A helical minibinder against the sigma factor RpoE

The binder covers a mostly helical, strongly basic surface of RpoE, an RNA polymerase sigma factor from Myxococcota. Arginines line one of the target's helices, with a methionine and an aspartate among them, and neighboring segments supply further charged side chains. Against this surface lie the two helices and connecting loop of an acidic, 63-residue minibinder.

Target sequence: MKQAARELLLPRSLTDADLVAAIGTGDLSGLGVLFDRHGSDVRRLLLRLGAGQVDVDDLVQQTFLDLLRSAHRFRQGAPVRPWLFGLAAMVRRRHRRALRRMIDHLRVWALEQDDSHAPPPSEAVERSAFARRAQRALEGLSAKKREAFVLVVLEGLSGEEAAAALDIPVMTVWTRLHYARAELRDALASENA

Starting binder sequence: LEEQLKEVYRLSDVADEAEKKYVYPDPGASDEEYERLKKELDEAEDAYDEADDKYVELLRAAQ

The predicted pose of the binder on its target:
């Protein structure tokens, strides 16, 4: 920290884009600043995308490791926060694939054992009835529709920013969001009846 | 149902390999190669998501 202050502006005074660019050229001194600025947002995003509480902190770490590895390809002029959220979405998709495989291995193992000692997977925490209904509705969306809804509605990205985060056309974001809203509305309405 | 899960596994492996190539490309990969790897990853992820969604639907219907 003191060496950076002697030669450069303090990393905390640099923009996110400047910090990412420096990381891309091998100067990792700003990584902690990027983590301090964005770590909680990445964590919240991962939870909203469906990461479990047990796993989410590891996925945050994986997101910032992928930032280190990808910083040299960051396009100057692009906004960093949407780009970082795109990395987090990719980390979440990778983890979801691994979980599907792990669940099957556990299912096979349990069939070879008496499954009476296996813990139930989804009953650990009481929530308000509305929070449970909202979470189930989000989990009922396809991964693509959920990502569009989470990025735009819950995280406040513009359609253009979400398109950049996911590297898809903006019209695709609007289409996914349209159907995501309709499906959530239907799911929440049926549970209120 | 078990046949669909096997397809999910196959597509999981395809997506994992495409992601590795995208995140850790050969040194000196061109912008064109990077774009190709991203397209391959997106296609693999789309195929996986579709197969996984179908598996979830089959699982729900079986209950």
């Amino acid at each position: 920290m003191k060496q950076a202050a002697r030669e450069l502006l303090l990393p905390r005074s640099l923009t996110d884009a400047d910090l990412v660019a420096a990381i891309g050229t091998g100067d990792l001194s700003g990584l902690g600043v990027l983590f301090d600025r964005h770590g909680s947002d990445v964590r919240r995003l991962l939870l909203r995308l469906g990461a479990g509480q047990v796993d989410v902190d590891d996925l945050v770490q994986q997101t910032f490791l992928d930032l280190l590895r990808s910083a040299h390809r960051f396009r100057q002029g692009a906004p960093v926060r949407p780009w970082l959220f795109g990395l987090a979405a990719m980390v979440r998709r990778r983890h979801r694939r691994a979980l599907r495989r792990m669940i099957d291995h556990l299912r096979v193992w349990a069939l070879e054992q008496d499954d009476s000692h296996a813990p139930p997977p989804s009953e650990a925490v009481e929530r308000s009835a509305f929070a449970r209904r909202a979470q189930r509705a989000l989990e009922g969306l396809s991964a693509k529709k959920r990502e569009a809804f989470v990025l735009v509605v819950l995280e406040g990205l513009s359609g253009e920013e979400a398109a950049a985060a996911l590297d898809i056309p903006v019209m695709t974001v609007w289409t996914r969001l349209h159907y995501a809203r309709a499906e959530l509305r239907d799911a929440l309405a049926s549970e209120n009846a | 149902l078990e046949e669909q899960l096997k397809e999910v596994y196959r597509l999981s492996d395809v997506a994992d390999e495409a992601e590795k190539k995208y995140v850790y490309p050969d040194p000196g990969a061109s912008d064109e190669e990077y774009e190709r790897l991203k397209k391959e990853l997106d296609e693999a992820e789309d195929a996986y998501d579709e197969a996984d969604d179908k598996y979830v639907e089959l699982l729900r219907a079986a209950q």

Every structure and binding effect described here is predicted by computation, not measured. Each mutant is made from the template, meaning the best design so far, and is compared with it. All replacements are in the binder.

1. Asp49 to Leu, in the second helix, is predicted to destabilize the complex. The aspartate forms salt bridges with the target's Arg93 and Arg96, whereas leucine only rests against Arg93 and Ala143. Nonpolar contact appears to be a poor exchange for a carboxylate between these arginines, and the template keeps Asp49.

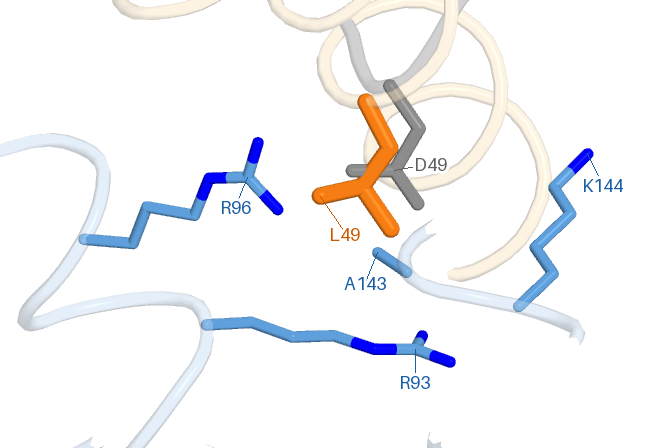
Asp49 to Leu near the target's Arg93, Arg96, Ala143 and Lys144, with the old side chain gray, the new one orange and target residues blue. In every panel, a dashed line is a polar contact in that particular model; the text goes by what most predictions agree on, which may be fewer bonds.

2. Tyr24 to Phe, in the loop, leaves predicted affinity essentially unchanged. The ring still lies against the target's Arg69 but can no longer hydrogen-bond to it, which suggests that the hydroxyl contributes little. Tyrosine is retained.

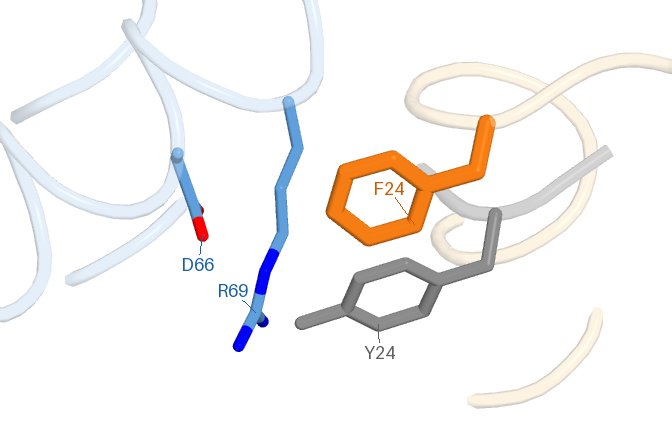
Tyr24 to Phe beside the target's Asp66 and Arg69.

3. With Tyr34 to His and Glu45 to Asp, both in the second helix, the modelled interface improves. Histidine preserves the tyrosine's contact with the target's Arg73 and adds a hydrogen bond, while the binder's Asp31 gains a salt bridge to the same arginine. Asp45, though shorter than glutamate, still pairs with the target's Arg93 and Arg97. The visible gains center on Arg73, but this mutant cannot divide the credit between its replacements. It becomes the template.

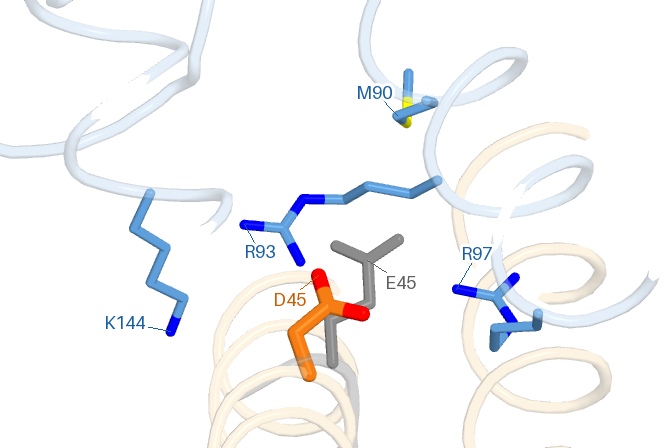
Glu45 to Asp among the target's Met90, Arg93, Arg97 and Lys144.

4. His34 to Tyr together with Lys38 to Leu, a helical turn apart, is strongly disfavored by the calculation. The mutant cannot be placed reliably on the target, so its contacts are unknown. In the template, His34 engages the target's Arg73, and Lys38 donates hydrogen bonds to the backbone of the target's Leu166 and Asp167, which a leucine side chain cannot do. Since the starting design accommodates Tyr34, suspicion falls on the lost lysine, although it is not tested alone. Neither replacement is kept.

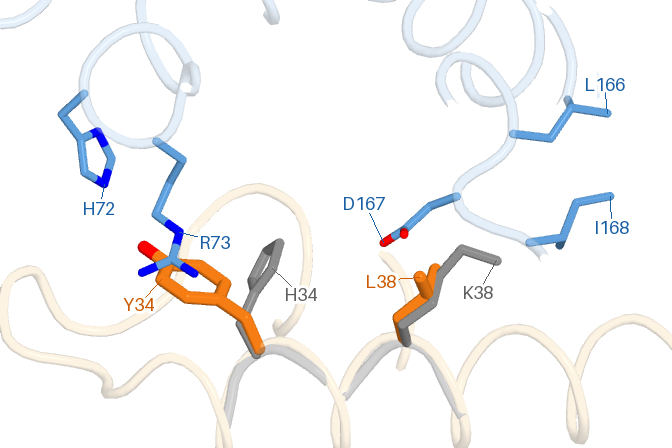
His34 to Tyr and Lys38 to Leu, laid onto the template's pose near the target's Arg73, Leu166 and Asp167.

5. Tyr55 to Phe, late in the second helix, is expected to reduce affinity sharply. Tyrosine lies against the target's Arg100 and Asp104 and hydrogen-bonds to the latter. Phenylalanine loses that bond and the Arg100 contact, touching Asp104 and Val108 instead, and the binder's Asp52 now sits close to the like charge of Asp104. A polar ring tip may suit this charged patch better, but these shifts do not fully explain so large an effect. Tyr55 stays.

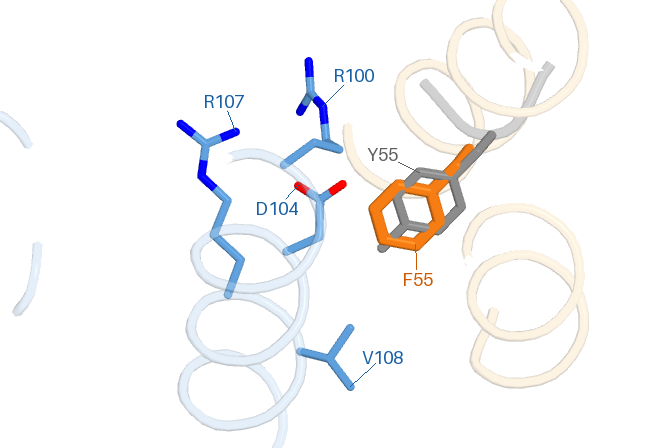
Tyr55 to Phe near the target's Arg100, Asp104, Arg107 and Val108.

6. Asp46 to Glu, in the second helix, makes no appreciable difference to the modelled interface. Either acid forms a salt bridge with the target's Lys144, whose flexible side chain can presumably adjust to both lengths. The template is unchanged.

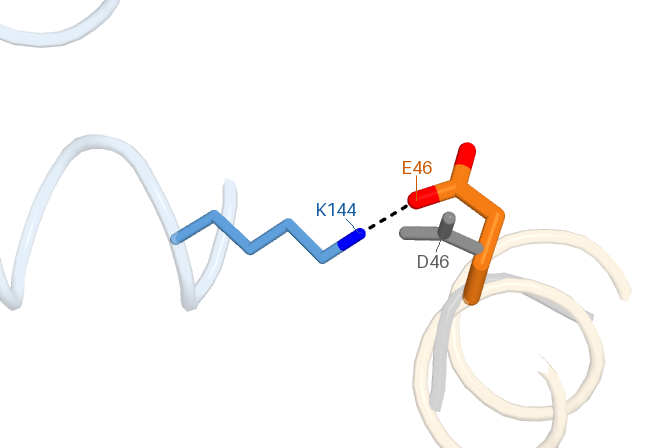
Asp46 to Glu opposite the target's Lys144.

7. When Glu19 to Lys in the first helix is combined with Asp45 to Tyr in the second, predicted affinity is far lower. No dependable bound arrangement emerges. In the template both acids pair with the target's Arg97, while Glu19 also reaches Arg94 and Asp45 reaches Arg93. Removing both and bringing a positive charge toward this cluster probably spoils the electrostatic match, though the blame cannot be apportioned. The mutant is discarded.

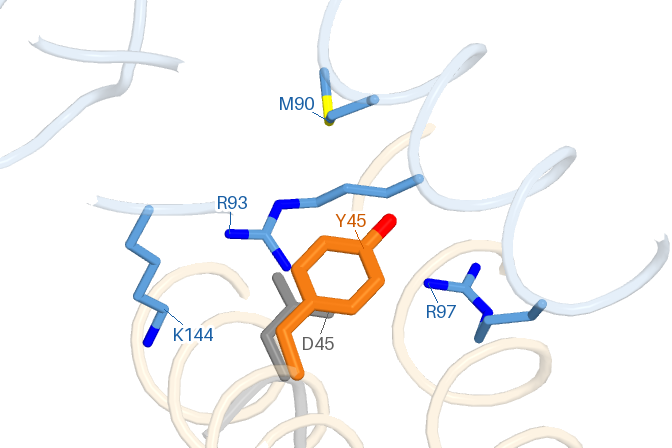
Asp45 to Tyr, laid onto the template's pose near the target's Met90, Arg93, Arg97 and Lys144.

8. Asp31 to Arg, near the start of the second helix, causes the modelled interface to deteriorate. The salt bridge to the target's Arg73 disappears, and the new arginine finds no lasting partner. The binder's Val23 gains a backbone hydrogen bond to Arg73, but this apparently does not make up for exchanging an attractive charge for a repulsive one. Asp31 remains.

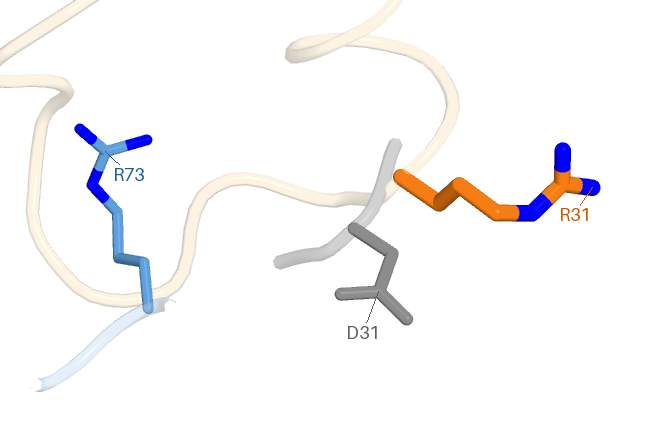
Asp31 to Arg beside the target's Arg73.

9. Glu19 to Phe is predicted to destabilize the complex severely. The ring maintains contact with the target's Met90 and Arg94 but gives up the salt bridges to Arg94 and Arg97, and the binder's Asp49 also loses its bridge to Arg93. A bulky ring that offers Arg97 no polar partner seems ill suited to this site, even with a methionine alongside. The replacement is dropped.

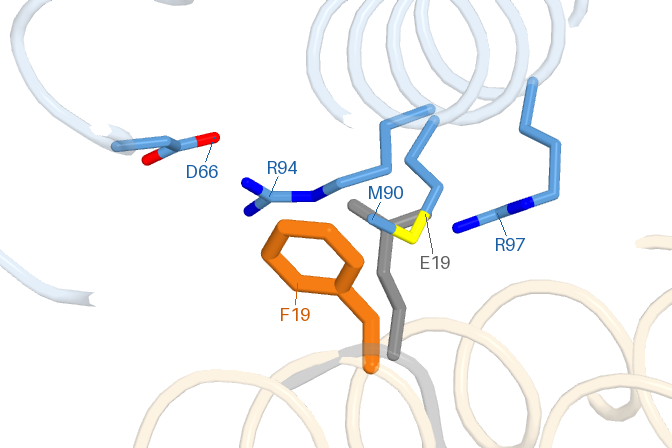
Glu19 to Phe among the target's Asp66, Met90, Arg94 and Arg97.

10. Asp46 to His is neither favored nor disfavored by the calculation. The salt bridge with the target's Lys144 gives way to a glancing contact at no evident cost. With glutamate also tolerated, the position seems to carry little of the interface. The template keeps aspartate.

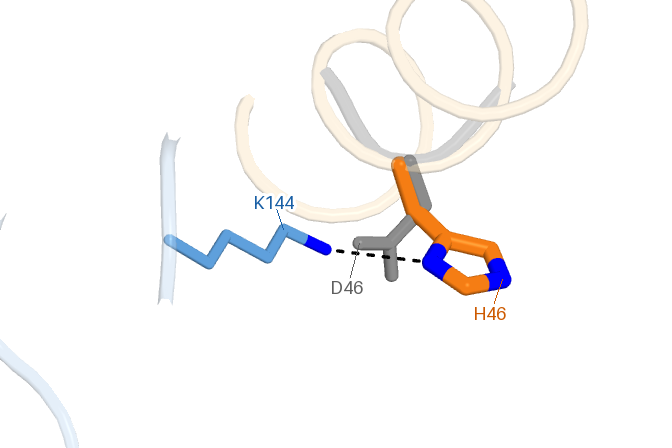
Asp46 to His opposite the target's Lys144.

11. Tyr9 to Asp, in the first helix, is expected to enhance affinity. Where tyrosine simply leans on the target's Arg101, aspartate adds a salt bridge and a backbone hydrogen bond with that residue, and a hydrogen bond to His105. These gains apparently outweigh losses elsewhere, including the bridge from the binder's Asp49 to Arg96 and the hydrogen bond from its Tyr55 to Asp104. That bond is therefore unlikely to be the whole explanation for mutant 5. This mutant is the new template.

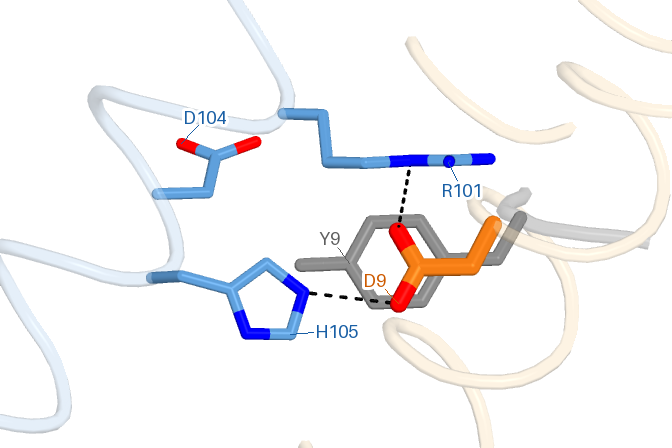
Tyr9 to Asp near the target's Arg101, Asp104 and His105.

12. After Lys20 to Asp, late in the first helix, predicted affinity is about the same. Lysine has no persistent contact with the target, whereas aspartate forms a salt bridge with its Arg94. The contacts do not explain why this brings no gain, although the binder's Glu19 may already satisfy that arginine. The replacement is not adopted.

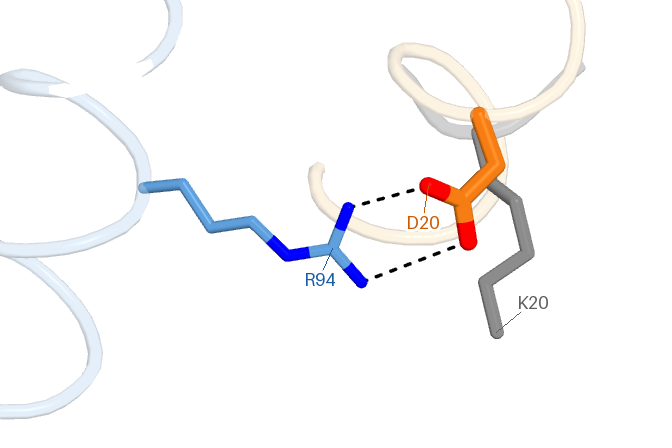
Lys20 to Asp beside the target's Arg94.

13. Glu19 to Gln, made together with Lys20 to Asp, is predicted to stabilize the complex. Glutamine trades the glutamate's salt bridges for hydrogen bonds to the target's Arg97 and the backbone of Met90. Arg94 now pairs with the binder's Asp20 and Asp16. Because Asp20 alone is neutral, the gain points to Gln19, at least in the company of Asp20. The likely advantage is that an amide can donate a hydrogen bond as well as accept one, while neighboring acids supply the charge. Both replacements enter the template.

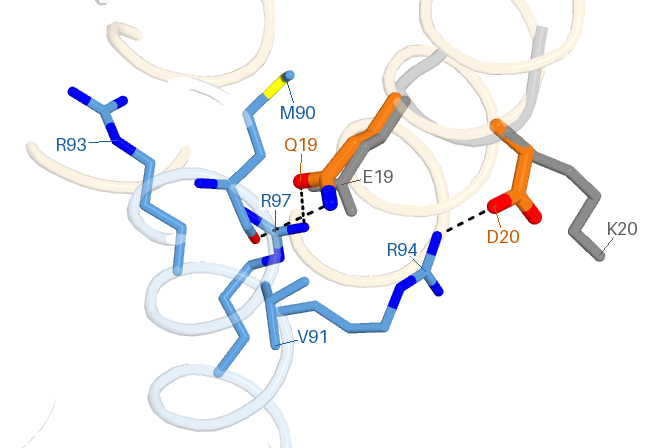
Glu19 to Gln and Lys20 to Asp near the target's Met90, Arg93, Arg94 and Arg97.

14. Ser12 to Asp, in the first helix, is disfavored by the calculation. Serine only grazes the target's Arg97 and Arg101, and aspartate forms salt bridges with both. However, the binder's Gln19 loses its hydrogen bond to Arg97, its Asp52 the bridge to Arg96, and its Leu59 the contact with Arg107. The added acid may compete for arginines that already have partners and so disturb the wider network. Ser12 is retained.

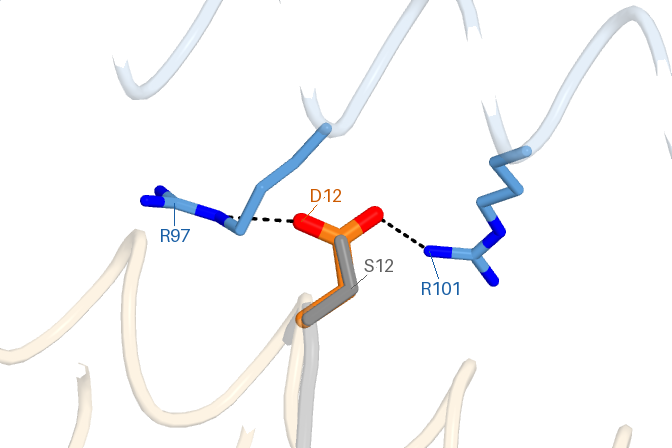
Ser12 to Asp beside the target's Arg97 and Arg101.

15. His34 to Tyr, this time alone, leaves the modelled interface about as good as before. Either ring lies against the target's Arg73. That arginine loses its bonds to the binder's Ala29 and Asp31 but gains a hydrogen bond with its Tyr22, which may compensate. This tolerance strengthens the suspicion that losing Lys38 accounts for mutant 4. Histidine stays in the template.

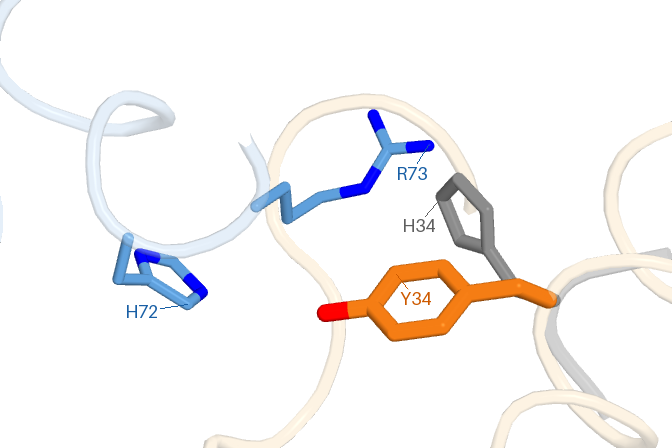
His34 to Tyr near the target's His72 and Arg73.

16. Asp42 to Gln with Tyr48 to Arg, both in the second helix, is expected to reduce affinity greatly. The calculation finds no trustworthy placement for this mutant. In the template, Asp42 merely brushes the target's Lys144, while Tyr48 lies against Arg97. Repulsion between the new arginine and the target's arginines is a plausible cause, but the replacements are not tested separately. Both are set aside.

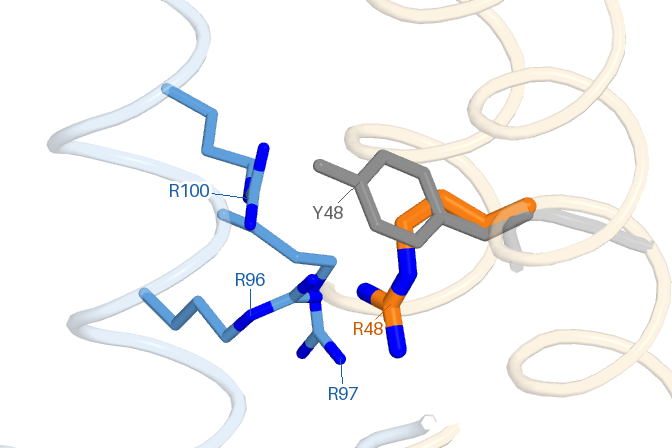
Tyr48 to Arg, laid onto the template's pose near the target's Arg96, Arg97 and Arg100.

17. For Gln19 to Tyr combined with Pro25 to Asp in the loop, predicted affinity is lower. Tyrosine hydrogen-bonds to the target's Asp66 but abandons the bonds to Arg97 and the Met90 backbone, and the binder's Asp16 loses its bonds to Arg94. Asp25 replaces the proline's contact with the target's Arg73 by a salt bridge and adds a hydrogen bond to His72. The result fits a poor tolerance for rings at position 19, though losing the proline's rigidity could also contribute. The template stands.

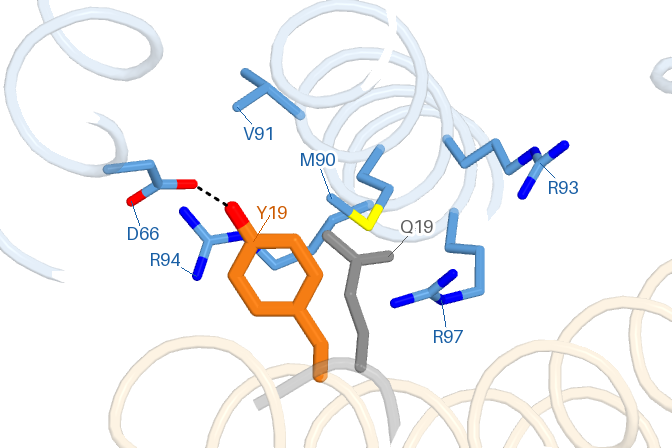
Gln19 to Tyr among the target's Asp66, Met90, Arg93, Arg94 and Arg97.

The best design overall is mutant 13, which carries Tyr9 to Asp, Glu19 to Gln, Lys20 to Asp, Tyr34 to His and Glu45 to Asp. Its interface is modelled with confidence, and the calculation favors it by a wide margin over the starting design.

Final binder sequence: LEEQLKEVDRLSDVADEAQDKYVYPDPGASDEEHERLKKELDEADDAYDEADDKYVELLRAAQ

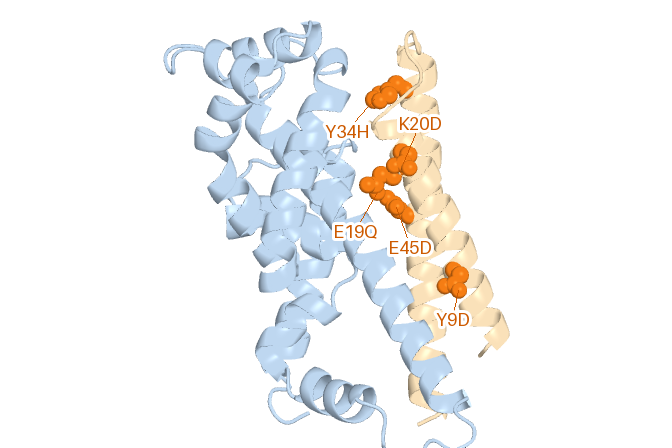
The final complex, with the target pale blue, the binder pale orange and the side chains that differ from the start as orange spheres.

Against this target, the predictions favor well-placed acids facing the arginines. The binder's Asp9 and Asp13 meet Arg101, Asp16 and Asp20 meet Arg94, Asp45 spans Arg93 and Arg97, and Asp31 meets Arg73. Of these, single replacements support the acids at 9 and 31, and they also favor aspartate over leucine at 49. At 19 the preference is for glutamine, accompanied by Asp20, linking the target's Met90 backbone to Arg97. Position 55 favors tyrosine over phenylalanine. Lys38, which reaches the target's loop backbone, and Tyr48, against Arg97, appear worth keeping, though the evidence comes from paired replacements. Binder positions 24, 34 and 46 tolerate the alternatives tried.

The predictions argue against positive charges facing the arginines, bulky rings at 19, and exchanging polar partners for purely nonpolar contact at 19, 49 or 55. They also disfavor an extra acid at 12: a new salt bridge is worth little if it unsettles the contacts around it.